A tryptophan on a helix, with a tyrosine one turn away, is the landmark of this site on a bacterial nucleotidyltransferase domain-containing protein. Nearby lie several acidic residues and a patch rich in phenylalanine.

Here is the target: MAFQLEKITALAELYGTTRLYLFGSALDNPDEARDIDLACDGISGWKLYELAARLENELNIPFDVVPLSPPNKFTRLIEQRGRRLL

And here is our starting design, a 76-residue minibinder: GSSSEEEIRIKRRLAYFKRKLKRVKPRIKALKKLIAKLKKSGGSPDIKEFIEAKEAQLFMLKYIKKRLEKKIAALE

This is the structural model for those sequences.
């Protein structure tokens, strides 16, 4: 999982991501996770889904990529409980 | 693009979001089941803290599900 996090971060940066958080089961149970959940800022619209598809293709695991904007209860939980990658 | 090209793009986006929705639903169901089981285990501080973390995860998955449902509705 650690080497995958470096590749995830590099690809997200390439797409223009300014903040990136890992959350969900990959955070709590990295050896058993079947999905990787990411929250990001700095990209929007179809770029979010393009990043998710690129990550899925490169790493052969399902990704969920969701925005950190606008601020709401979800983004505050991510900032409190997630692992910041970027 | 042409009208036909736009229809192909919409169809692909719908298929993508529907696949994601299909994956997130069982994750929500499994997590609800785990939380219910943990609540029966008793009230040690470690168990209560673990339940709180799992409930936050459930909220986040429900948020993802809601977002996917909105995207699908906007395209249909």
């Amino acid at each position: 999982m650690a080497f995958q996090l470096e590749k995830i971060t590099a690809l997200a940066e390439l797409y223009g991501t300014t903040r990136l958080y890992l959350f969900g089961s990959a955070l709590d149970n990295p050896d058993e996770a079947r999905d990787i959940d990411l929250a990001c800022d700095g990209i929007s619209g179809w770029k979010l889904y393009e990043l998710a598809a690129r990550l899925e293709n490169e790493l052969n695991i399902p990704f969920d990529v969701v925005p950190l904007s606008p601020p709401n209860k979800f983004t505050r939980l991510i900032e409190q409980r997630g692992r910041r990658l970027l | 693009g042409s009208s036909s090209e736009e229809e192909i793009r919409i169809k692909r986006r719908l298929a993508y979001f529907k696949r994601k929705l299909k994956r997130v639903k069982p994750r929500i169901k499994a997590l609800k089941k785990l939380i219910a089981k943990l609540k029966k285990s008793g009230g040690s501080p470690d168990i209560k803290e673990f339940i709180e973390a799992k409930e936050a995860q459930l909220f986040m998955l429900k948020y993802i599900k809601k977002r996917l449902e909105k995207k699908i509705a906007a395209l249909e």

Structures and outcomes alike are computed, with each effect coming from a comparison of predicted interfaces rather than a measurement.

The binder meets the target with two helices. The first runs past the target's Trp46, Tyr49 and Asp35, and the second crosses its Phe23 and Phe74. Every substitution is in the binder, and each round builds on the best design so far, which we call the reference.

## Round 1: position 63

We begin with Tyr63 to Trp, and predicted binding is greatly reduced. The tyrosine packs against the target's Phe74 and hydrogen-bonds to its Asn72. Tryptophan keeps Phe74 and reaches the target's Val66, but gives up the hydrogen bond. In this setting, the extra packing apparently does not cover the loss.

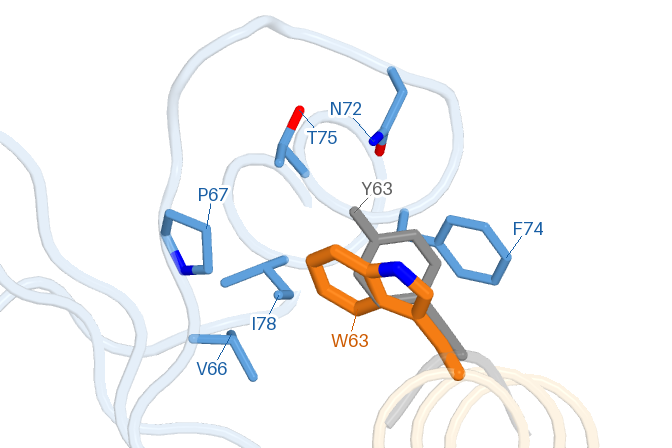
Tyr63 to Trp beside the target's Val66, Asn72 and Phe74, with the old side chain gray, the new one orange and target residues blue. In every panel, a dashed line is a polar contact in that particular model; the text follows the consensus of the predictions, so the two can differ.

## Round 2: position 63 again

Tyr63 to Phe is expected to hurt badly. The complex can no longer be modelled with confidence, so we have no new contacts to read. Only the hydroxyl is removed, which suggests that its bond to the target's Asn72 matters in the starting design.

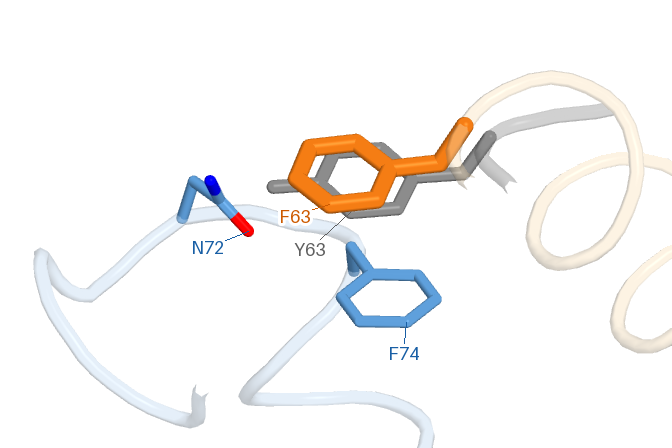
Tyr63 to Phe, with the target's Asn72 and Phe74.

## Round 3: position 17

With Phe17 to Lys, computed binding goes down sharply. Phenylalanine rests against the target's Trp46 and Tyr49, while lysine merely grazes its Asp64. The binder shifts, and its Arg13 and Tyr16 also leave that aromatic pair. A flexible, charged chain seems a poor replacement for a ring that anchors the helix.

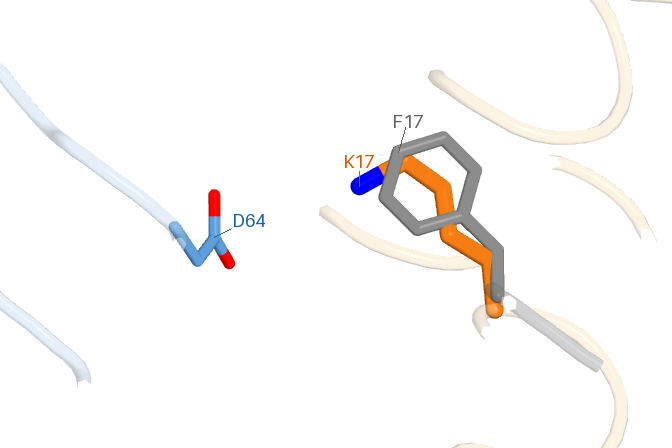
Phe17 to Lys near the target's Asp64, with the old binder laid onto the new pose.

## Round 4: position 67

The predicted effect of Arg67 to Gln is negative. Arginine hydrogen-bonds to the target's Tyr49 and lies against its Pro67. Glutamine makes no lasting contact, perhaps because it is too short to reach them.

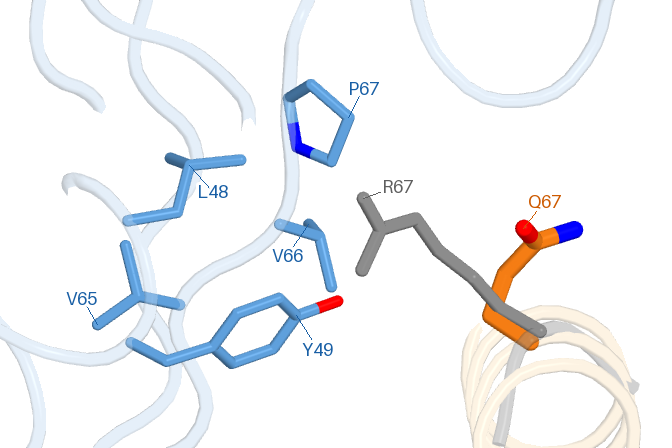
Arg67 to Gln, with the target's Tyr49, Val66 and Pro67.

## Round 5: position 13

Arg13 to Ile is predicted to be very harmful. Arginine packs on the target's Trp46, and with isoleucine no reliable pose emerges. A long side chain with a flat, positive tip suits the face of a tryptophan, and a short, branched one may be unable to imitate that.

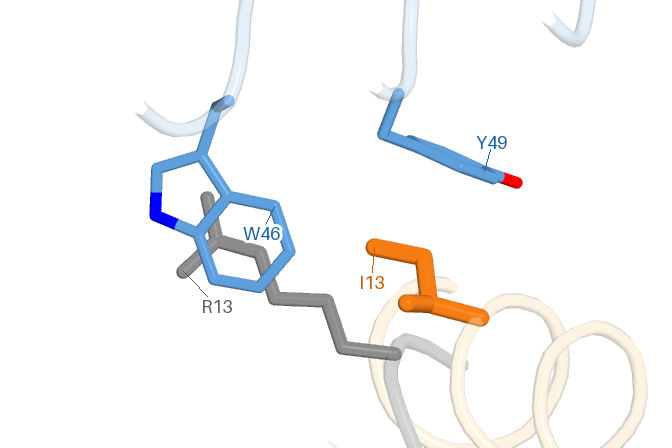
Arg13 to Ile, with the target's Trp46 and Tyr49.

## Round 6: positions 16, 53 and 67

Now we combine Tyr16 to Ser, Ala53 to Ser and Arg67 to His, and predicted binding is reduced. Ser16 loses the packing on the target's Tyr49, while Ser53 gains a hydrogen bond to its Arg81. His67 trades the target's Tyr49 and Pro67 for its Asp64 and Val66.

The binder also slides off the target's Trp46. Losing that aromatic contact may outweigh the new bonds, but we cannot single out one substitution. The starting design remains the reference.

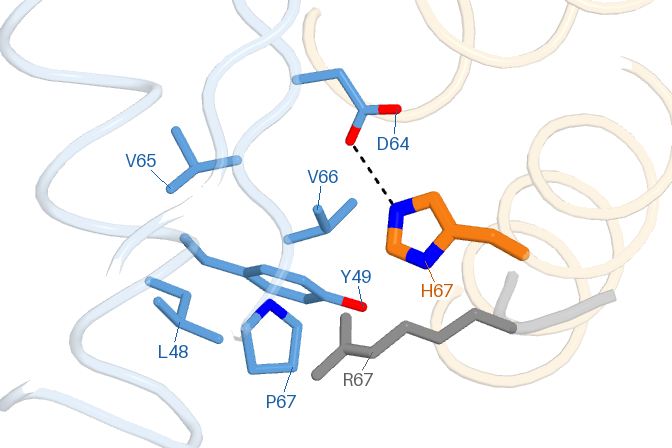
Arg67 to His, with the target's Tyr49, Asp64, Val66 and Pro67.

## Round 7: position 60

Computed binding goes down with Met60 to Ile. Methionine fits among the target's Phe23, Phe74 and Ile78. Isoleucine keeps Phe23 and Ile78, but touches the target's Leu77 in place of Phe74. Both are hydrophobic, so shape is the likely difference: an unbranched chain can bend to reach both rings.

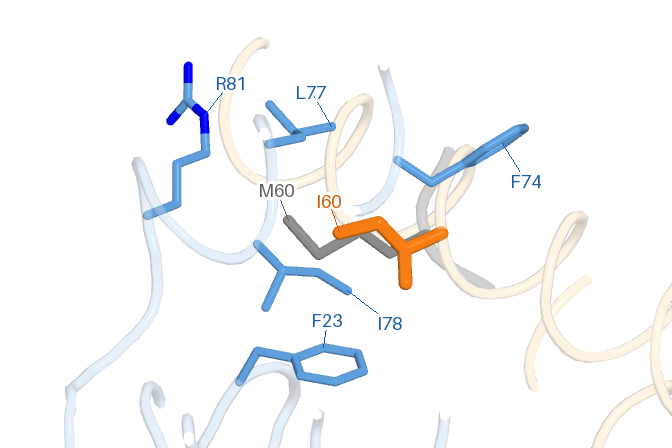
Met60 to Ile among the target's Phe23, Phe74, Leu77 and Ile78.

## Round 8: position 23

For Arg23 to Leu, the predicted effect is strongly negative. Arginine forms a salt bridge with the target's Asp35 and packs on its Pro62. The leucine variant has no trustworthy placement, plausibly because an uncharged side chain cannot pair with the aspartate.

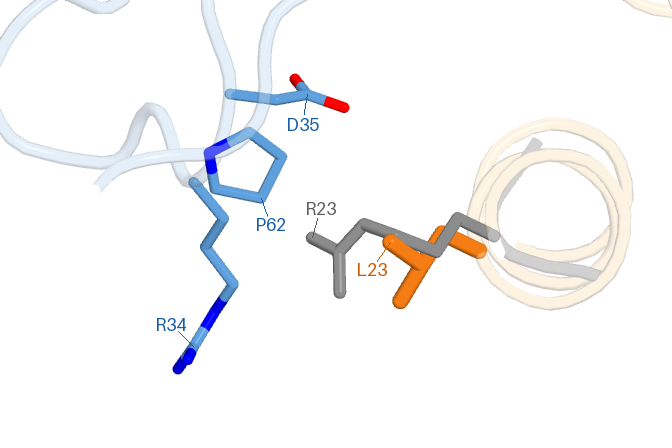
Arg23 to Leu, with the target's Arg34, Asp35 and Pro62.

## Round 9: positions 52, 53 and 63

Together, Glu52 to Asp, Ala53 to Arg and Tyr63 to Trp improve predicted binding. Glu52 and Ala53 only brush the target's Arg81. Now Asp52 forms a salt bridge with it, and Arg53 forms another with the target's Asp28. Trp63 again gives up the target's Asn72 and packs on its Val66 and Phe74.

Recall that this tryptophan alone is predicted to be very harmful. The new charge pairs may compensate for it or help it settle, though we cannot divide the credit. All three substitutions enter the reference.

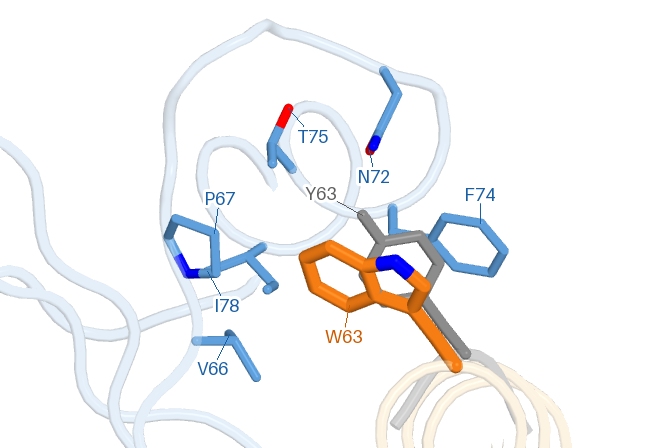
Tyr63 to Trp, with the target's Val66, Asn72 and Phe74.

## Round 10: position 68

Leu68 to Tyr is expected to help. Leucine has no stable partner, whereas tyrosine both packs against the target's Asp64 and hydrogen-bonds to it. Elsewhere, the binder's Arg19 gains a salt bridge with the target's Glu56. A longer side chain with a polar tip seems to put an idle position to work, and Tyr68 joins the reference.

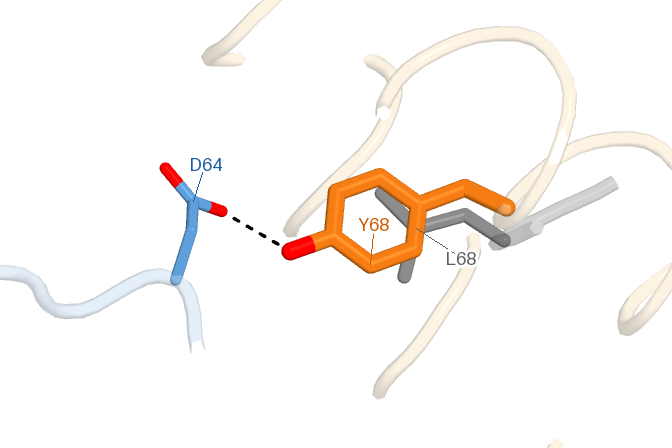
Leu68 to Tyr, with the target's Asp64.

## Round 11: positions 20, 23 and 67

Lys20 to Arg, Arg23 to Leu and Arg67 to Met together send computed binding far down. Arg20 preserves lysine's salt bridge with the target's Glu56 and its hydrogen bond to the target's Phe63 backbone. Met67 moves from the target's Pro67 to its Val66.

Leu23 still touches the target's Pro62, but loses its Asp35 and the backbone of its Arg34. Given round 8, that is the leading suspect, although the other substitutions may contribute.

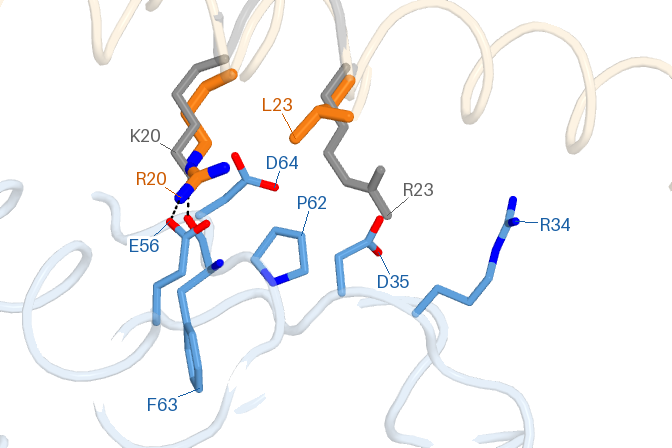
Lys20 to Arg and Arg23 to Leu, with the target's Arg34, Asp35, Glu56, Pro62 and Phe63.

## Round 12: positions 13, 27 and 63

Next come Arg13 to Ile, Arg27 to Lys and Trp63 to Thr, which are expected to hurt a great deal. Arg27 bridges the target's Asp35, Asp37 and Asp64, while lysine retains only Asp35. Ile13 still meets the target's Trp46 and adds its Tyr49, but the binder's Phe17 loses Trp46. Thr63 keeps touching the target's Phe74.

The thinner charge network is a plausible cause. Yet Ile13 alone already carries a large predicted penalty in round 5, so the blame is uncertain.

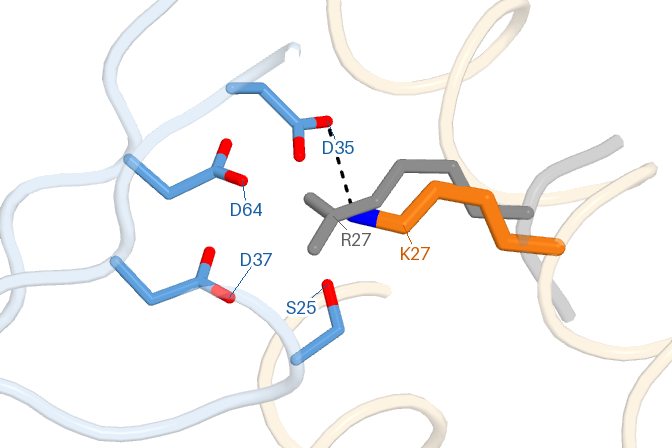
Arg27 to Lys, with the target's Asp35, Asp37 and Asp64.

## Round 13: position 27

Predicted binding is much reduced by Arg27 to Tyr. Tyrosine packs on and hydrogen-bonds to the target's Arg34 and Asp35, but the salt bridges to its aspartates disappear. This acidic cluster appears to need arginine's broad, positive tip, which can serve several partners at once.

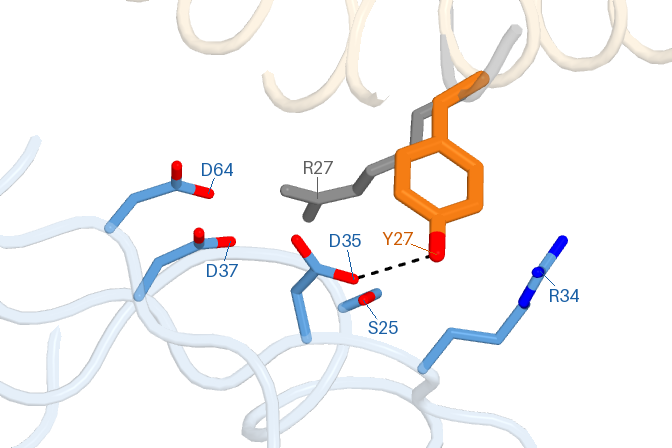
Arg27 to Tyr, with the target's Arg34, Asp35, Asp37 and Asp64.

## Round 14: position 67

Arg67 to Ser is predicted to be harmless, with no gain either, so the reference keeps arginine. Serine has no persistent contact, just like glutamine in round 4. Here, however, the arginine it replaces only packs on the target's Pro67, without the bond to its Tyr49. There may simply be less to lose.

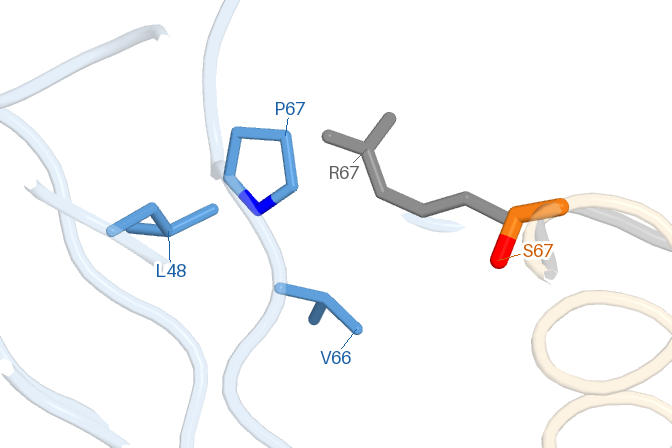
Arg67 to Ser, with the target's Leu48, Val66 and Pro67.

## Round 15: position 59

With Phe59 to Thr, computed binding goes up. Phenylalanine lies across the target's Lys73, Phe74 and Leu77, while threonine touches only Phe74. The binder's Gln57 gains the target's Ser25, though some other packing is lost. These contacts do not readily explain the improvement; perhaps a smaller residue lets the helix sit more comfortably. We carry Thr59 forward.

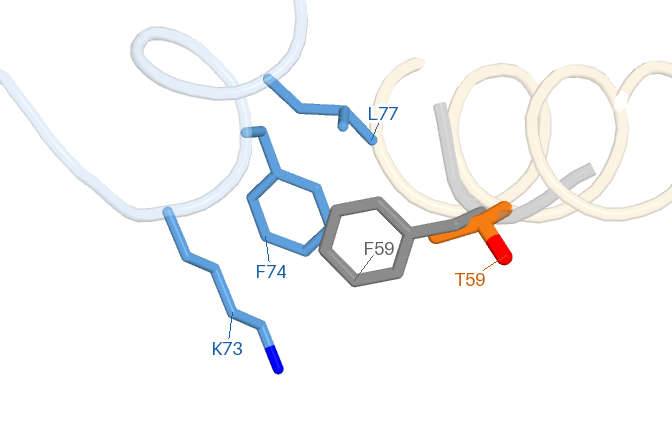
Phe59 to Thr, with the target's Lys73, Phe74 and Leu77.

## Round 16: position 5

Glu5 to Lys leaves predicted binding unchanged. Neither side chain holds a contact with the target, which probably explains why reversing the charge matters so little. The reference keeps glutamate.

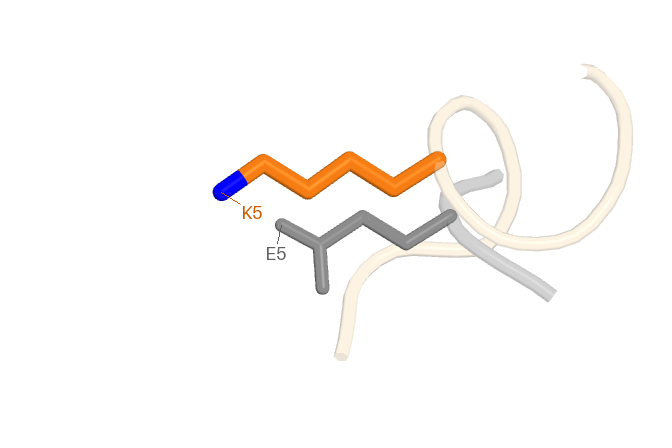
Glu5 to Lys, with no target residue near enough to draw.

## Round 17: positions 13, 20 and 67

The predicted effect of Arg13 to Gln, Lys20 to Pro and Arg67 to Lys is severely negative, and the binder's placement becomes uncertain. In the reference, Arg13 rests on the target's Trp46, and Arg67 meets its Tyr49, Val66 and Pro67. Lys20 ties together the target's Glu56, Asp64 and Phe63 backbone. Proline removes that charge and may disrupt the helix, but its effect is not isolated.

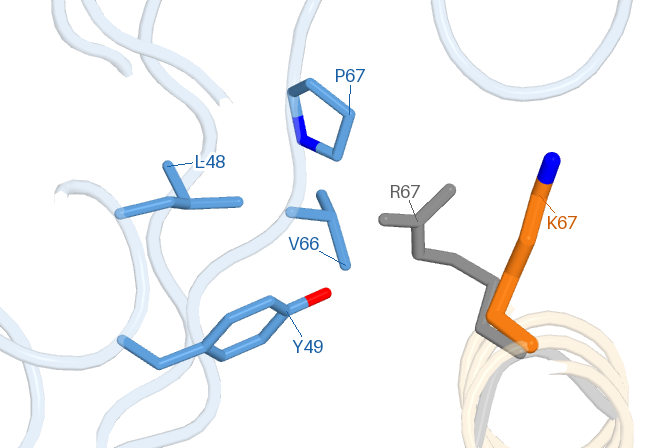
Arg67 to Lys near the target's Tyr49, Val66 and Pro67, with the variant laid onto the earlier design's pose.

## Round 18: position 64

Ile64 to Asp is predicted to be highly harmful. Isoleucine packs against the target's Phe23 and Asp64, and the variant yields no dependable pose. We would be placing a negative charge beside both a hydrophobic ring and another negative charge, which probably costs packing and adds repulsion.

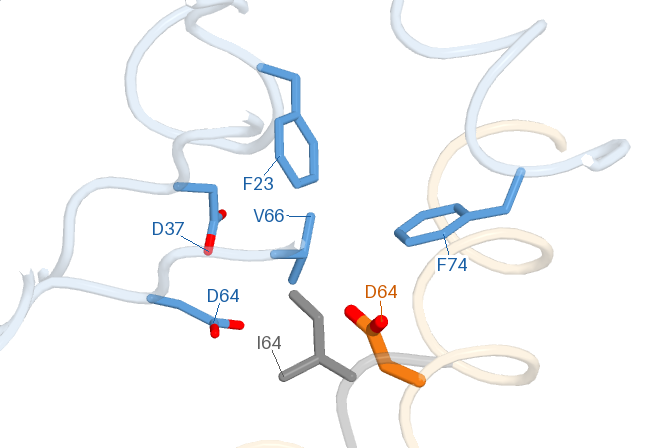
Ile64 to Asp, with the target's Phe23, Asp37 and Asp64.

## Round 19: position 16

Computed binding falls steeply with Tyr16 to Arg. Tyrosine packs on the target's Trp46 and Tyr49, whereas arginine only skims its Tyr49 and Ala53. The binder's Lys20 also loses its salt bridge to the target's Asp64. As the serine in round 6 hints, this position seems to need a ring.

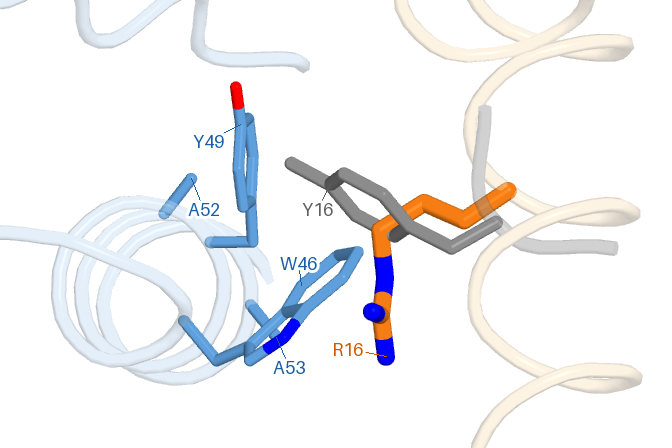
Tyr16 to Arg, with the target's Trp46, Tyr49 and Ala53.

## What the target wants

Our best design comes from round 15 and carries Asp52, Arg53, Thr59, Trp63 and Tyr68. Its interface is confidently modelled, and its predicted binding is greatly improved over the start.

Here is its sequence: GSSSEEEIRIKRRLAYFKRKLKRVKPRIKALKKLIAKLKKSGGSPDIKEFIDRKEAQLTMLKWIKKRYEKKIAALE

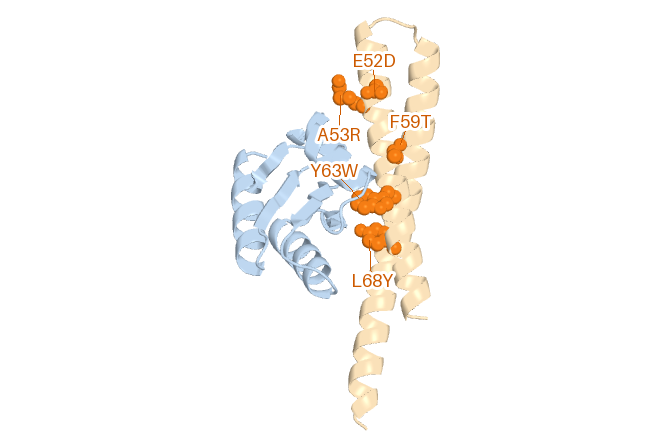
The final complex, with the target pale blue, the binder pale orange and side chains that differ from the start as orange spheres.

On the binder's first helix, the predictions favor rings at 16 and 17 and arginine at 13, all against the target's Trp46 and Tyr49. They also favor positive side chains, Lys20, Arg23 and Arg27, facing the target's Asp35, Asp37, Glu56 and Asp64.

On the second helix, they favor a flexible Met60 and a hydrophobic Ile64 against the target's phenylalanine patch, a small residue at 59, and tyrosine at 68 to reach the target's Asp64. Asp52 and Arg53, paired with the target's Arg81 and Asp28, are favored as a set with Trp63. The needs of positions 63 and 67 appear to depend on the surrounding design.

The predictions argue against replacing the first helix's rings with charged chains, removing the arginines that face the target's aspartates, or putting an acid at binder position 64.